Engineer: The target is a bacterial HEPN domain-containing protein, or possibly one domain of it, and the binder is a 90-residue minibinder.

Target sequence: MIEPLGYLDFAKEILDSIPITEIKIRTAVNRAYYAVYLYAADKYSQAKGNDPSIEAIIRSHARFIKELKLEASQPLQTLGNQLNDLKQDREKADYEYRANVSKNSAQKSYFQALHIKQTVDTAFSSFIG

Starting binder sequence: SNKPLGELPEEEKHQAMVDFLLDLYEKKGPKKKTGEQEKIEEQADKEAAQALEAGDLDLAAATLYNYYKQLIDPKIFDREMDKFLNEMNQ

Here is the predicted structure of the unmutated complex.
């Protein structure tokens, strides 16, 4: 068993590695997105009582993001927007093999992921307990 | 004597990023803020201060980056960020 945020630590490790390559850069973006997606999905599921219907929602990235944007809570709407933006970075890194993904852009994606983790912690702090 | 930015230890690089973002915002942030921009600025200050008090320079930098991206002209912000990151990655 692993913790989702372990992938975020790994993304930073990849970005700091020598030699840096575009494959590593793209992998780091993928790992950073996946880390905070899983972290958000886990906290959301716990906040909803781990209902089986929530598992179906969180398996679809697009549906989970849509559900977050529909929440009455402003922090959850913010989280949905943040995840959606980072998901676009991940899709470019995964599928647009003819594009260029620079180390600079991946470092920006990593900063977005760190802030998403903080947004998750803020949005779900009242459900701990 | 000062080292080139890219040769600094990792913690000093994160501190340099925090300092850069604060300076960029002071120079290029909105001179006349909307109520929404004031709320974003207040949240940035609060969260960055908390991260700095915890000694988490990586989070402090990420926090300022993500809030100031919303407040500074996108073309200016992206250009200055790329210039800084290019120096740090050398």
């Amino acid at each position: 068993m692993i913790e989702p945020l372990g992938y975020l630590d790994f993304a930073k490790e990849i970005l700091d590695s020598i030699p840096i390559t575009e494959i590593k850069i793209r992998t780091a973006v993928n790992r950073a997105y996946y880390a905070v997606y899983l972290y958000a999905a886990d906290k959301y599921s716990q906040a909803k009582g781990n209902d089986p219907s929530i598992e179906a929602i969180i398996r679809s990235h697009a549906r989970f993001i849509k559900e977050l944007k529909l929440e009455a809570s402003q922090p959850l709407q913010t989280l949905g927007n943040q995840l959606n933006d980072l998901k676009q970075d991940r899709e470019k890194a995964d599928y647009e093999y003819r594009a260029n993904v620079s180390k600079n852009s991946a470092q920006k994606s990593y900063f977005q992921a760190l802030h998403i983790k903080q947004t998750v912690d803020t949005a779900f702090s009242s459900f701990i307990g | 004597s000062n080292k080139p930015l890219g040769e600094l230890p990792e913690e000093e690089k994160h501190q340099a990023m925090v300092d850069f973002l604060l300076d960029l915002y002071e120079k290029k942030g909105p001179k006349k803020k909307t109520g929404e921009q004031e709320k974003i600025e207040e949240q940035a200050d609060k969260e960055a201060a908390q991260a700095l008090e915890a000694g988490d320079l990586d989070l402090a930098a990420a926090t300022l980056y993500n809030y100031y991206k919303q407040l500074i002209d996108p073309k200016i912000f992206d250009r200055e960020m790329d210039k800084f990151l290019n120096e740090m990655n050398q």

Where do they meet?

Analyst: On a helical surface formed by target Lys12, Asp16 and residues between Lys103 and Gln118. Target Tyr110, Phe111 and Leu114 offer a hydrophobic patch among polar and charged neighbours. Binder helix 3 lies across that patch, helix 4 meets target Asn104 and Lys108, and helices 1 and 2 add further contacts. Every structure and outcome here is computed, not measured.

Engineer: With the starting binder as the baseline, what does p.Asp82Asn in helix 4 do?

Analyst: It gives a predicted loss. Binder Asp82 forms a salt bridge with target Lys108 and a hydrogen bond to target Asn104, whereas asparagine only hydrogen-bonds to the lysine. The side chains are similar in size, so the negative charge probably matters. The aspartate stays.

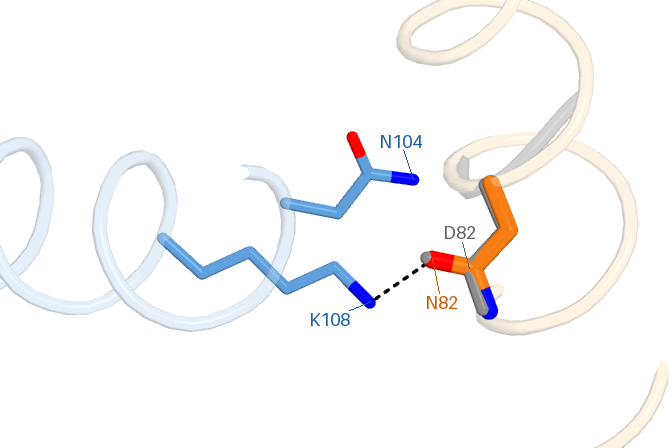
The edit p.Asp82Asn, with the old side chain in gray, the new one in orange, and target Asn104 and Lys108 in blue. Here and below, any dashes link polar atoms that lie close in one sampled model; the discussion ignores those that don't recur across predictions.

Engineer: What about p.His14Tyr in helix 1?

Analyst: Computed binding goes up, and this variant becomes the baseline. Binder His14 only grazes target Lys12, while tyrosine rests against target Phe111. Covering that aromatic ring plausibly outweighs the loss of a hydrogen bond between binder Asp58 and target Tyr110.

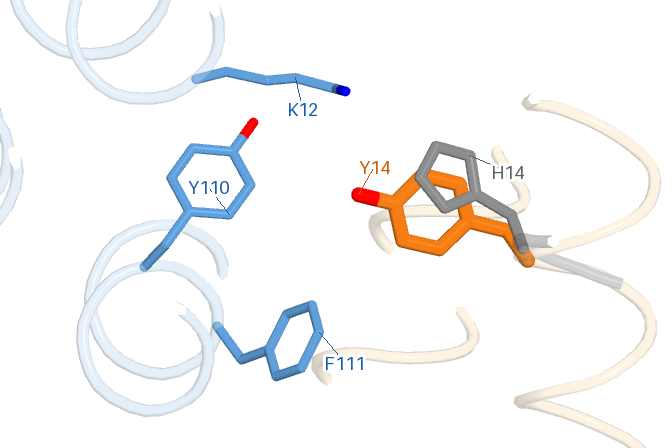
The edit p.His14Tyr with target Lys12, Tyr110 and Phe111.

Engineer: And p.Asp58Glu in helix 3?

Analyst: It is predicted to be beneficial and is carried forward. Binder Asp58 lies against target Leu114. Glutamate keeps that contact and also meets target Lys12 and Tyr110, forming a salt bridge with the first and a hydrogen bond with the second. Its extra methylene seems to bring the same charge within reach of these partners.

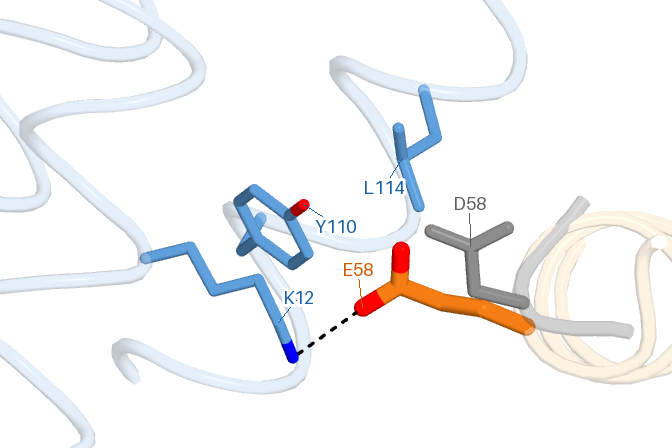
The edit p.Asp58Glu with target Lys12, Tyr110 and Leu114.

Engineer: How does p.Lys39Arg in helix 2 fare?

Analyst: It is predicted to be neutral, so the baseline stands. Both side chains are positive, and neither makes a lasting contact with the target.

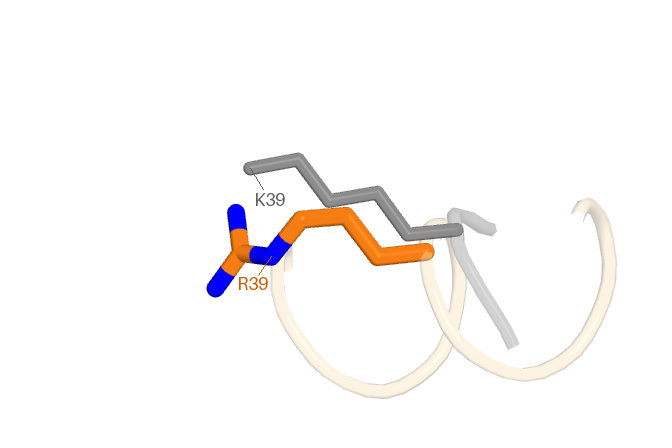
The edit p.Lys39Arg, with no target residue near enough to show.

Engineer: What happens with p.Asn66Ser in helix 3?

Analyst: Predicted binding is stronger, making this variant the baseline. Binder Asn66 hydrogen-bonds to the backbone of target Phe111 and touches target Gln112 and His115. Serine keeps only the histidine contact. Meanwhile, binder Tyr65 settles against target Gln112, and binder Met81 eases away from target Lys108. A smaller side chain may let the helix seat better, even at the cost of a hydrogen bond.

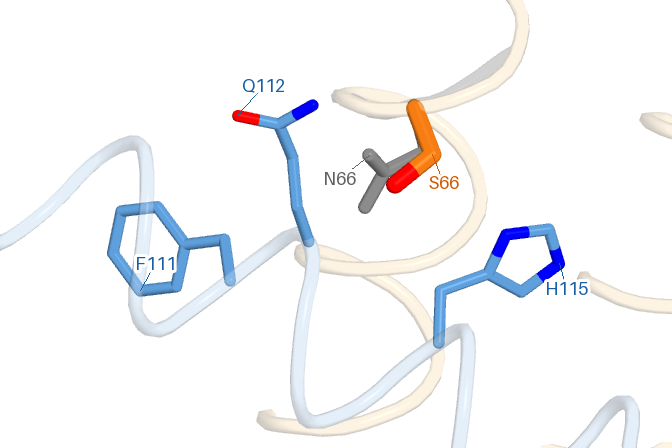
The edit p.Asn66Ser with target Phe111, Gln112 and His115.

Engineer: What does p.Glu10Ala in helix 1 do?

Analyst: Computed binding hardly moves, and the edit is not kept. Alanine gives up the salt bridge from binder Glu10 to target Lys12, and binder Tyr14 loses contact with target Phe111. However, the edit also removes a negative charge close to target Asp16, and that relief may offset the losses.

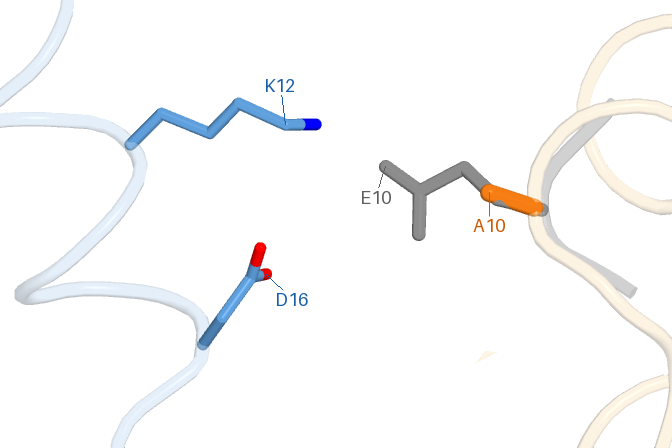
The edit p.Glu10Ala with target Lys12 and Asp16.

Engineer: And p.Glu41Ala in helix 2?

Analyst: It is predicted to be tolerated, without a gain, so the baseline is unchanged. Neither residue engages the target steadily, which probably explains why removing the charge matters so little.

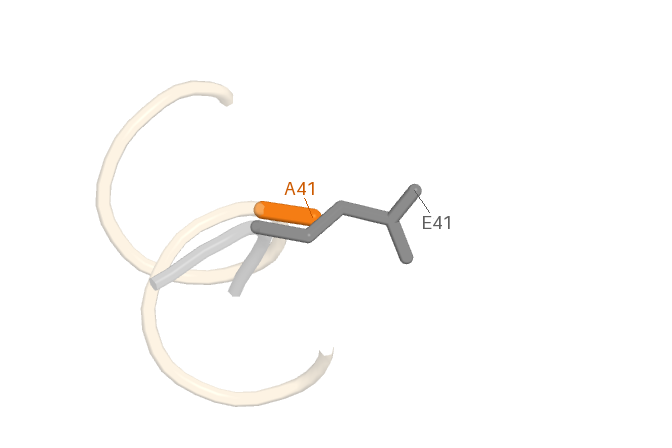
The edit p.Glu41Ala, with no target residue close enough to draw.

Engineer: How about p.Leu85Phe in helix 4?

Analyst: Computed binding goes down. Binder Leu85 nestles against target Asn104, Gln107 and Lys108. Phenylalanine keeps these contacts and reaches target Phe111, and a backbone hydrogen bond appears between binder Asp78 and target Lys108. The contacts alone don't explain the loss, though a rigid ring may fit less comfortably. Leucine stays.

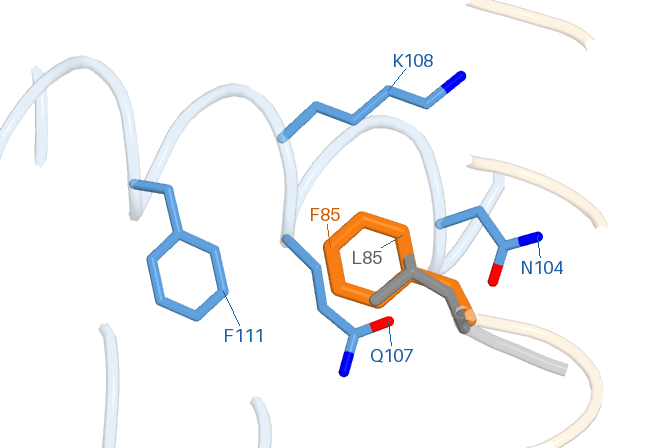
The edit p.Leu85Phe with target Asn104, Gln107, Lys108 and Phe111.

Engineer: What comes of p.Met81Lys in the same helix?

Analyst: A large predicted loss, so methionine is retained. Binder Met81 only brushes target Lys108, yet the lysine variant cannot be placed reliably on the target, leaving its contacts unknown. The new positive charge might repel that target lysine, or losing a hydrophobic side chain might unsettle the binder itself.

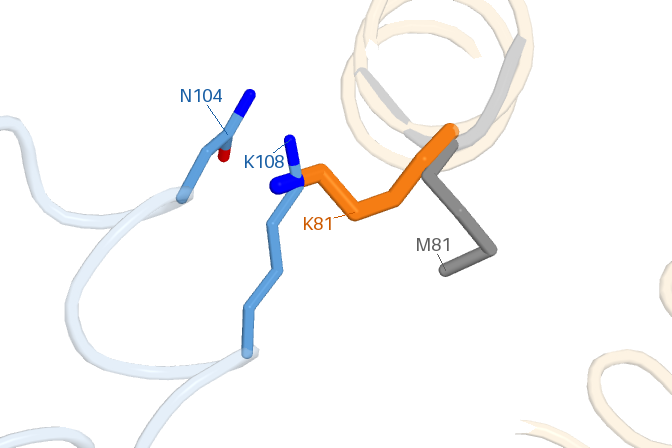
The p.Met81Lys variant laid onto the baseline's pose, with target Asn104 and Lys108.

Engineer: What about p.Ala62Met in helix 3?

Analyst: It is predicted to be highly damaging and is dropped. Like binder Ala62, methionine sits against target Phe111 and Leu114. But binder Tyr14 comes off target Phe111, and binder Thr63 comes off target His115. This suggests a tight space where a long side chain props the surfaces apart, however suitable its hydrophobic character.

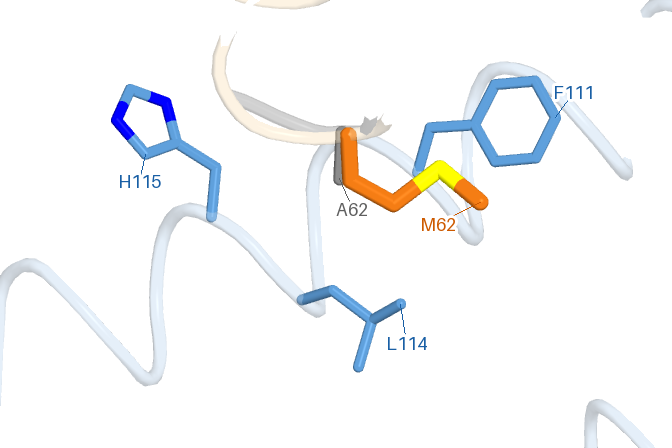
The edit p.Ala62Met with target Phe111, Leu114 and His115.

Engineer: How does p.Glu58Ala in helix 3 compare with the baseline?

Analyst: Predicted binding is about the same, and glutamate stays. Alanine loses the salt bridge to target Lys12 and the hydrogen bond to target Tyr110, and scarcely reaches target Leu114. Binder Tyr14 also loses its contact with target Phe111 and a hydrogen bond it makes to target Lys12 in the baseline. The contacts don't account for this tolerance, which cautions against crediting glutamate's earlier gain to its polar bonds alone. Aspartate may simply be a poor fit here.

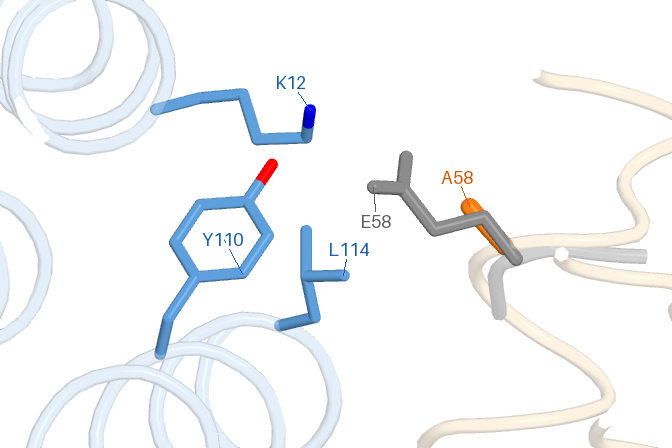
The edit p.Glu58Ala with target Lys12, Tyr110 and Leu114.

Engineer: And p.Lys69Ser, further along that helix?

Analyst: The edit is predicted to be neutral and is not adopted. Either side chain only skims target Gln112. Binder Ser66 gains hydrogen bonds to target Gln112 and His115, but such bonds may add little when they replace bonds to water.

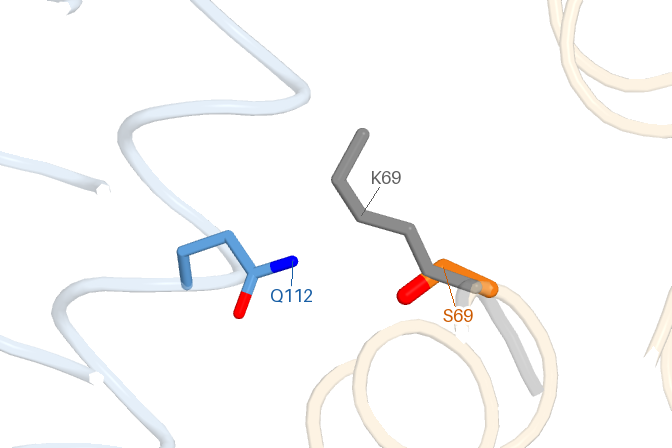
The edit p.Lys69Ser with target Gln112.

Engineer: What does p.Ala62Gln in helix 3 do?

Analyst: Predicted binding is far weaker, so alanine remains. Glutamine keeps the contacts with target Phe111 and Leu114 and adds a hydrogen bond to target Gln118. Around it, binder Glu47 switches its hydrogen bond from target His115 to Gln118, binder Glu58 leaves target Leu114, and binder Leu59 leaves target Gln118. Since both a polar and a hydrophobic replacement disturb their neighbours, size is the likely problem.

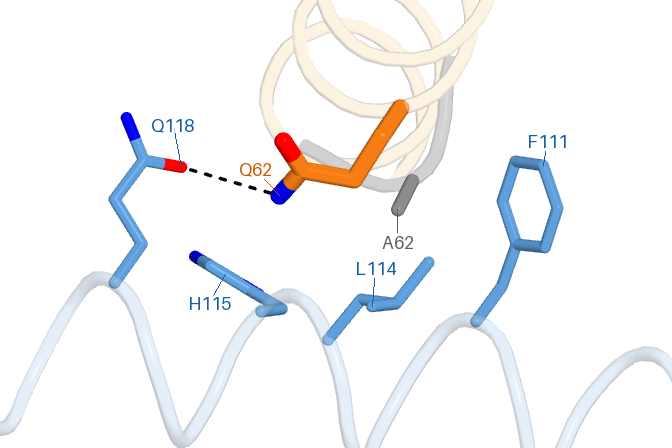
The edit p.Ala62Gln with target Phe111, Leu114, His115 and Gln118.

Engineer: How about p.Lys28His in helix 1?

Analyst: Computed binding stays roughly level, and the baseline holds. Neither residue has a persistent partner on the target. Binder Met81 regains its contact with target Lys108, with no evident benefit.

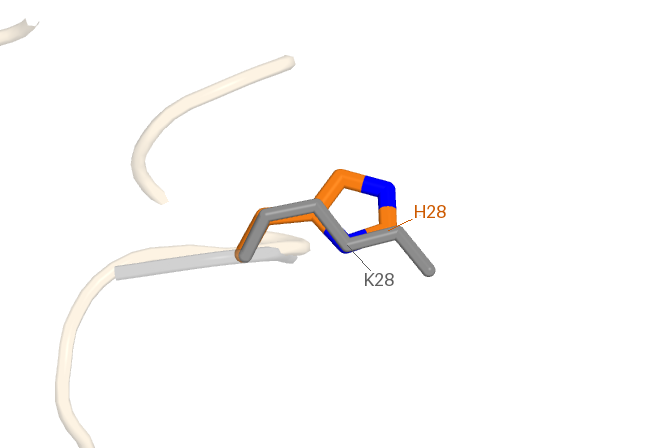
The edit p.Lys28His, with no target residue near enough to appear.

Engineer: What happens with p.Glu10Asp in helix 1?

Analyst: There is no clear predicted gain or loss, so binder Glu10 stays. The shorter aspartate makes only glancing contact with target Lys12, losing the salt bridge but also the close approach to target Asp16. As with alanine here, the lost attraction and lost repulsion may roughly cancel.

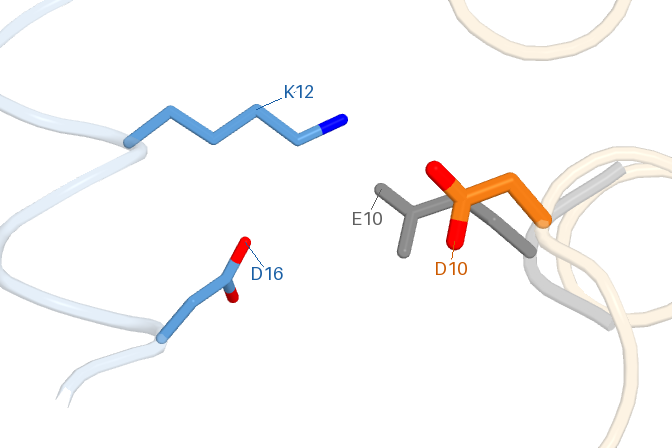
The edit p.Glu10Asp with target Lys12 and Asp16.

Engineer: And p.Ser66Lys in helix 3?

Analyst: It is predicted to be strongly deleterious, and serine is kept. Lysine still touches target His115 and extends to target Gln82, while binder Met81 meets target Lys108 again. However, binder Tyr65 loses target Gln112, and binder Tyr14 loses its hydrogen bond to target Lys12. With serine ahead of both asparagine and lysine, the position seems to prefer a small residue, though the added charge may also hurt.

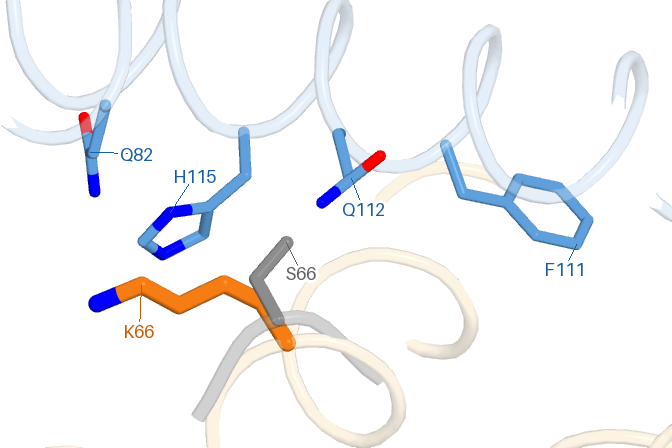
The edit p.Ser66Lys with target Gln82, Phe111, Gln112 and His115.

Engineer: How does p.Leu85Val in helix 4 fare?

Analyst: Computed binding goes down sharply, and the edit is discarded. Valine keeps leucine's contacts with target Asn104 and Gln107 but falls short of target Lys108. Binder Asp78 loses its salt bridge to that lysine, binder Asp82 its hydrogen bond to target Asn104, and binder Tyr65 its contact with target Phe111. Valine is shorter and less suited to helices. Given that phenylalanine also does worse, leucine's particular size and shape appear to matter.

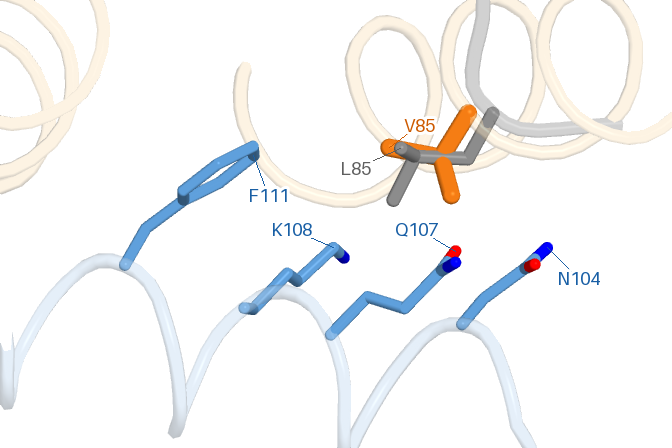
The edit p.Leu85Val with target Asn104, Gln107, Lys108 and Phe111.

Engineer: Which design is best overall?

Analyst: The one carrying p.His14Tyr, p.Asp58Glu and p.Asn66Ser. Its predicted binding is far stronger than the starting binder's, and its interface is modelled with confidence.

Final binder sequence: SNKPLGELPEEEKYQAMVDFLLDLYEKKGPKKKTGEQEKIEEQADKEAAQALEAGDLELAAATLYSYYKQLIDPKIFDREMDKFLNEMNQ

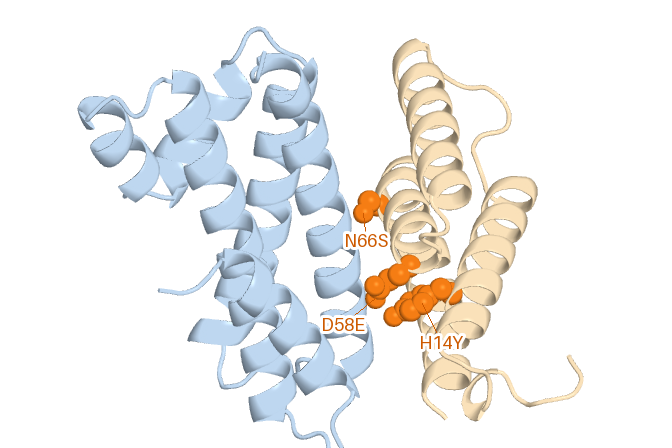
The whole final complex, with the target in pale blue, the binder in pale orange, and side chains that differ from the start as orange spheres.

Engineer: So what does this target want from a binder?

Analyst: The predictions favor a close fit around target Phe111 and Leu114, with a tiny alanine at binder position 62 and a small serine at 66 beside target His115. Binder Tyr14 adds aromatic cover to target Phe111, alongside binder Met17 and Tyr65, which no edit tests. On helix 4, they favor a negative charge at 82 facing target Lys108, leucine at 85, and methionine over lysine at 81.

At binder position 58, glutamate is preferred to aspartate, though alanine does about as well as glutamate. The edits at binder positions 10, 28, 39, 41 and 69 make little predicted difference. The changes to avoid in the binder are long side chains at 62, lysine at 66 or 81, loss of the charge at 82, and a bulky ring or shorter branched residue at 85. On this surface, the predictions favor side chains that fit their space over ones that merely add contacts.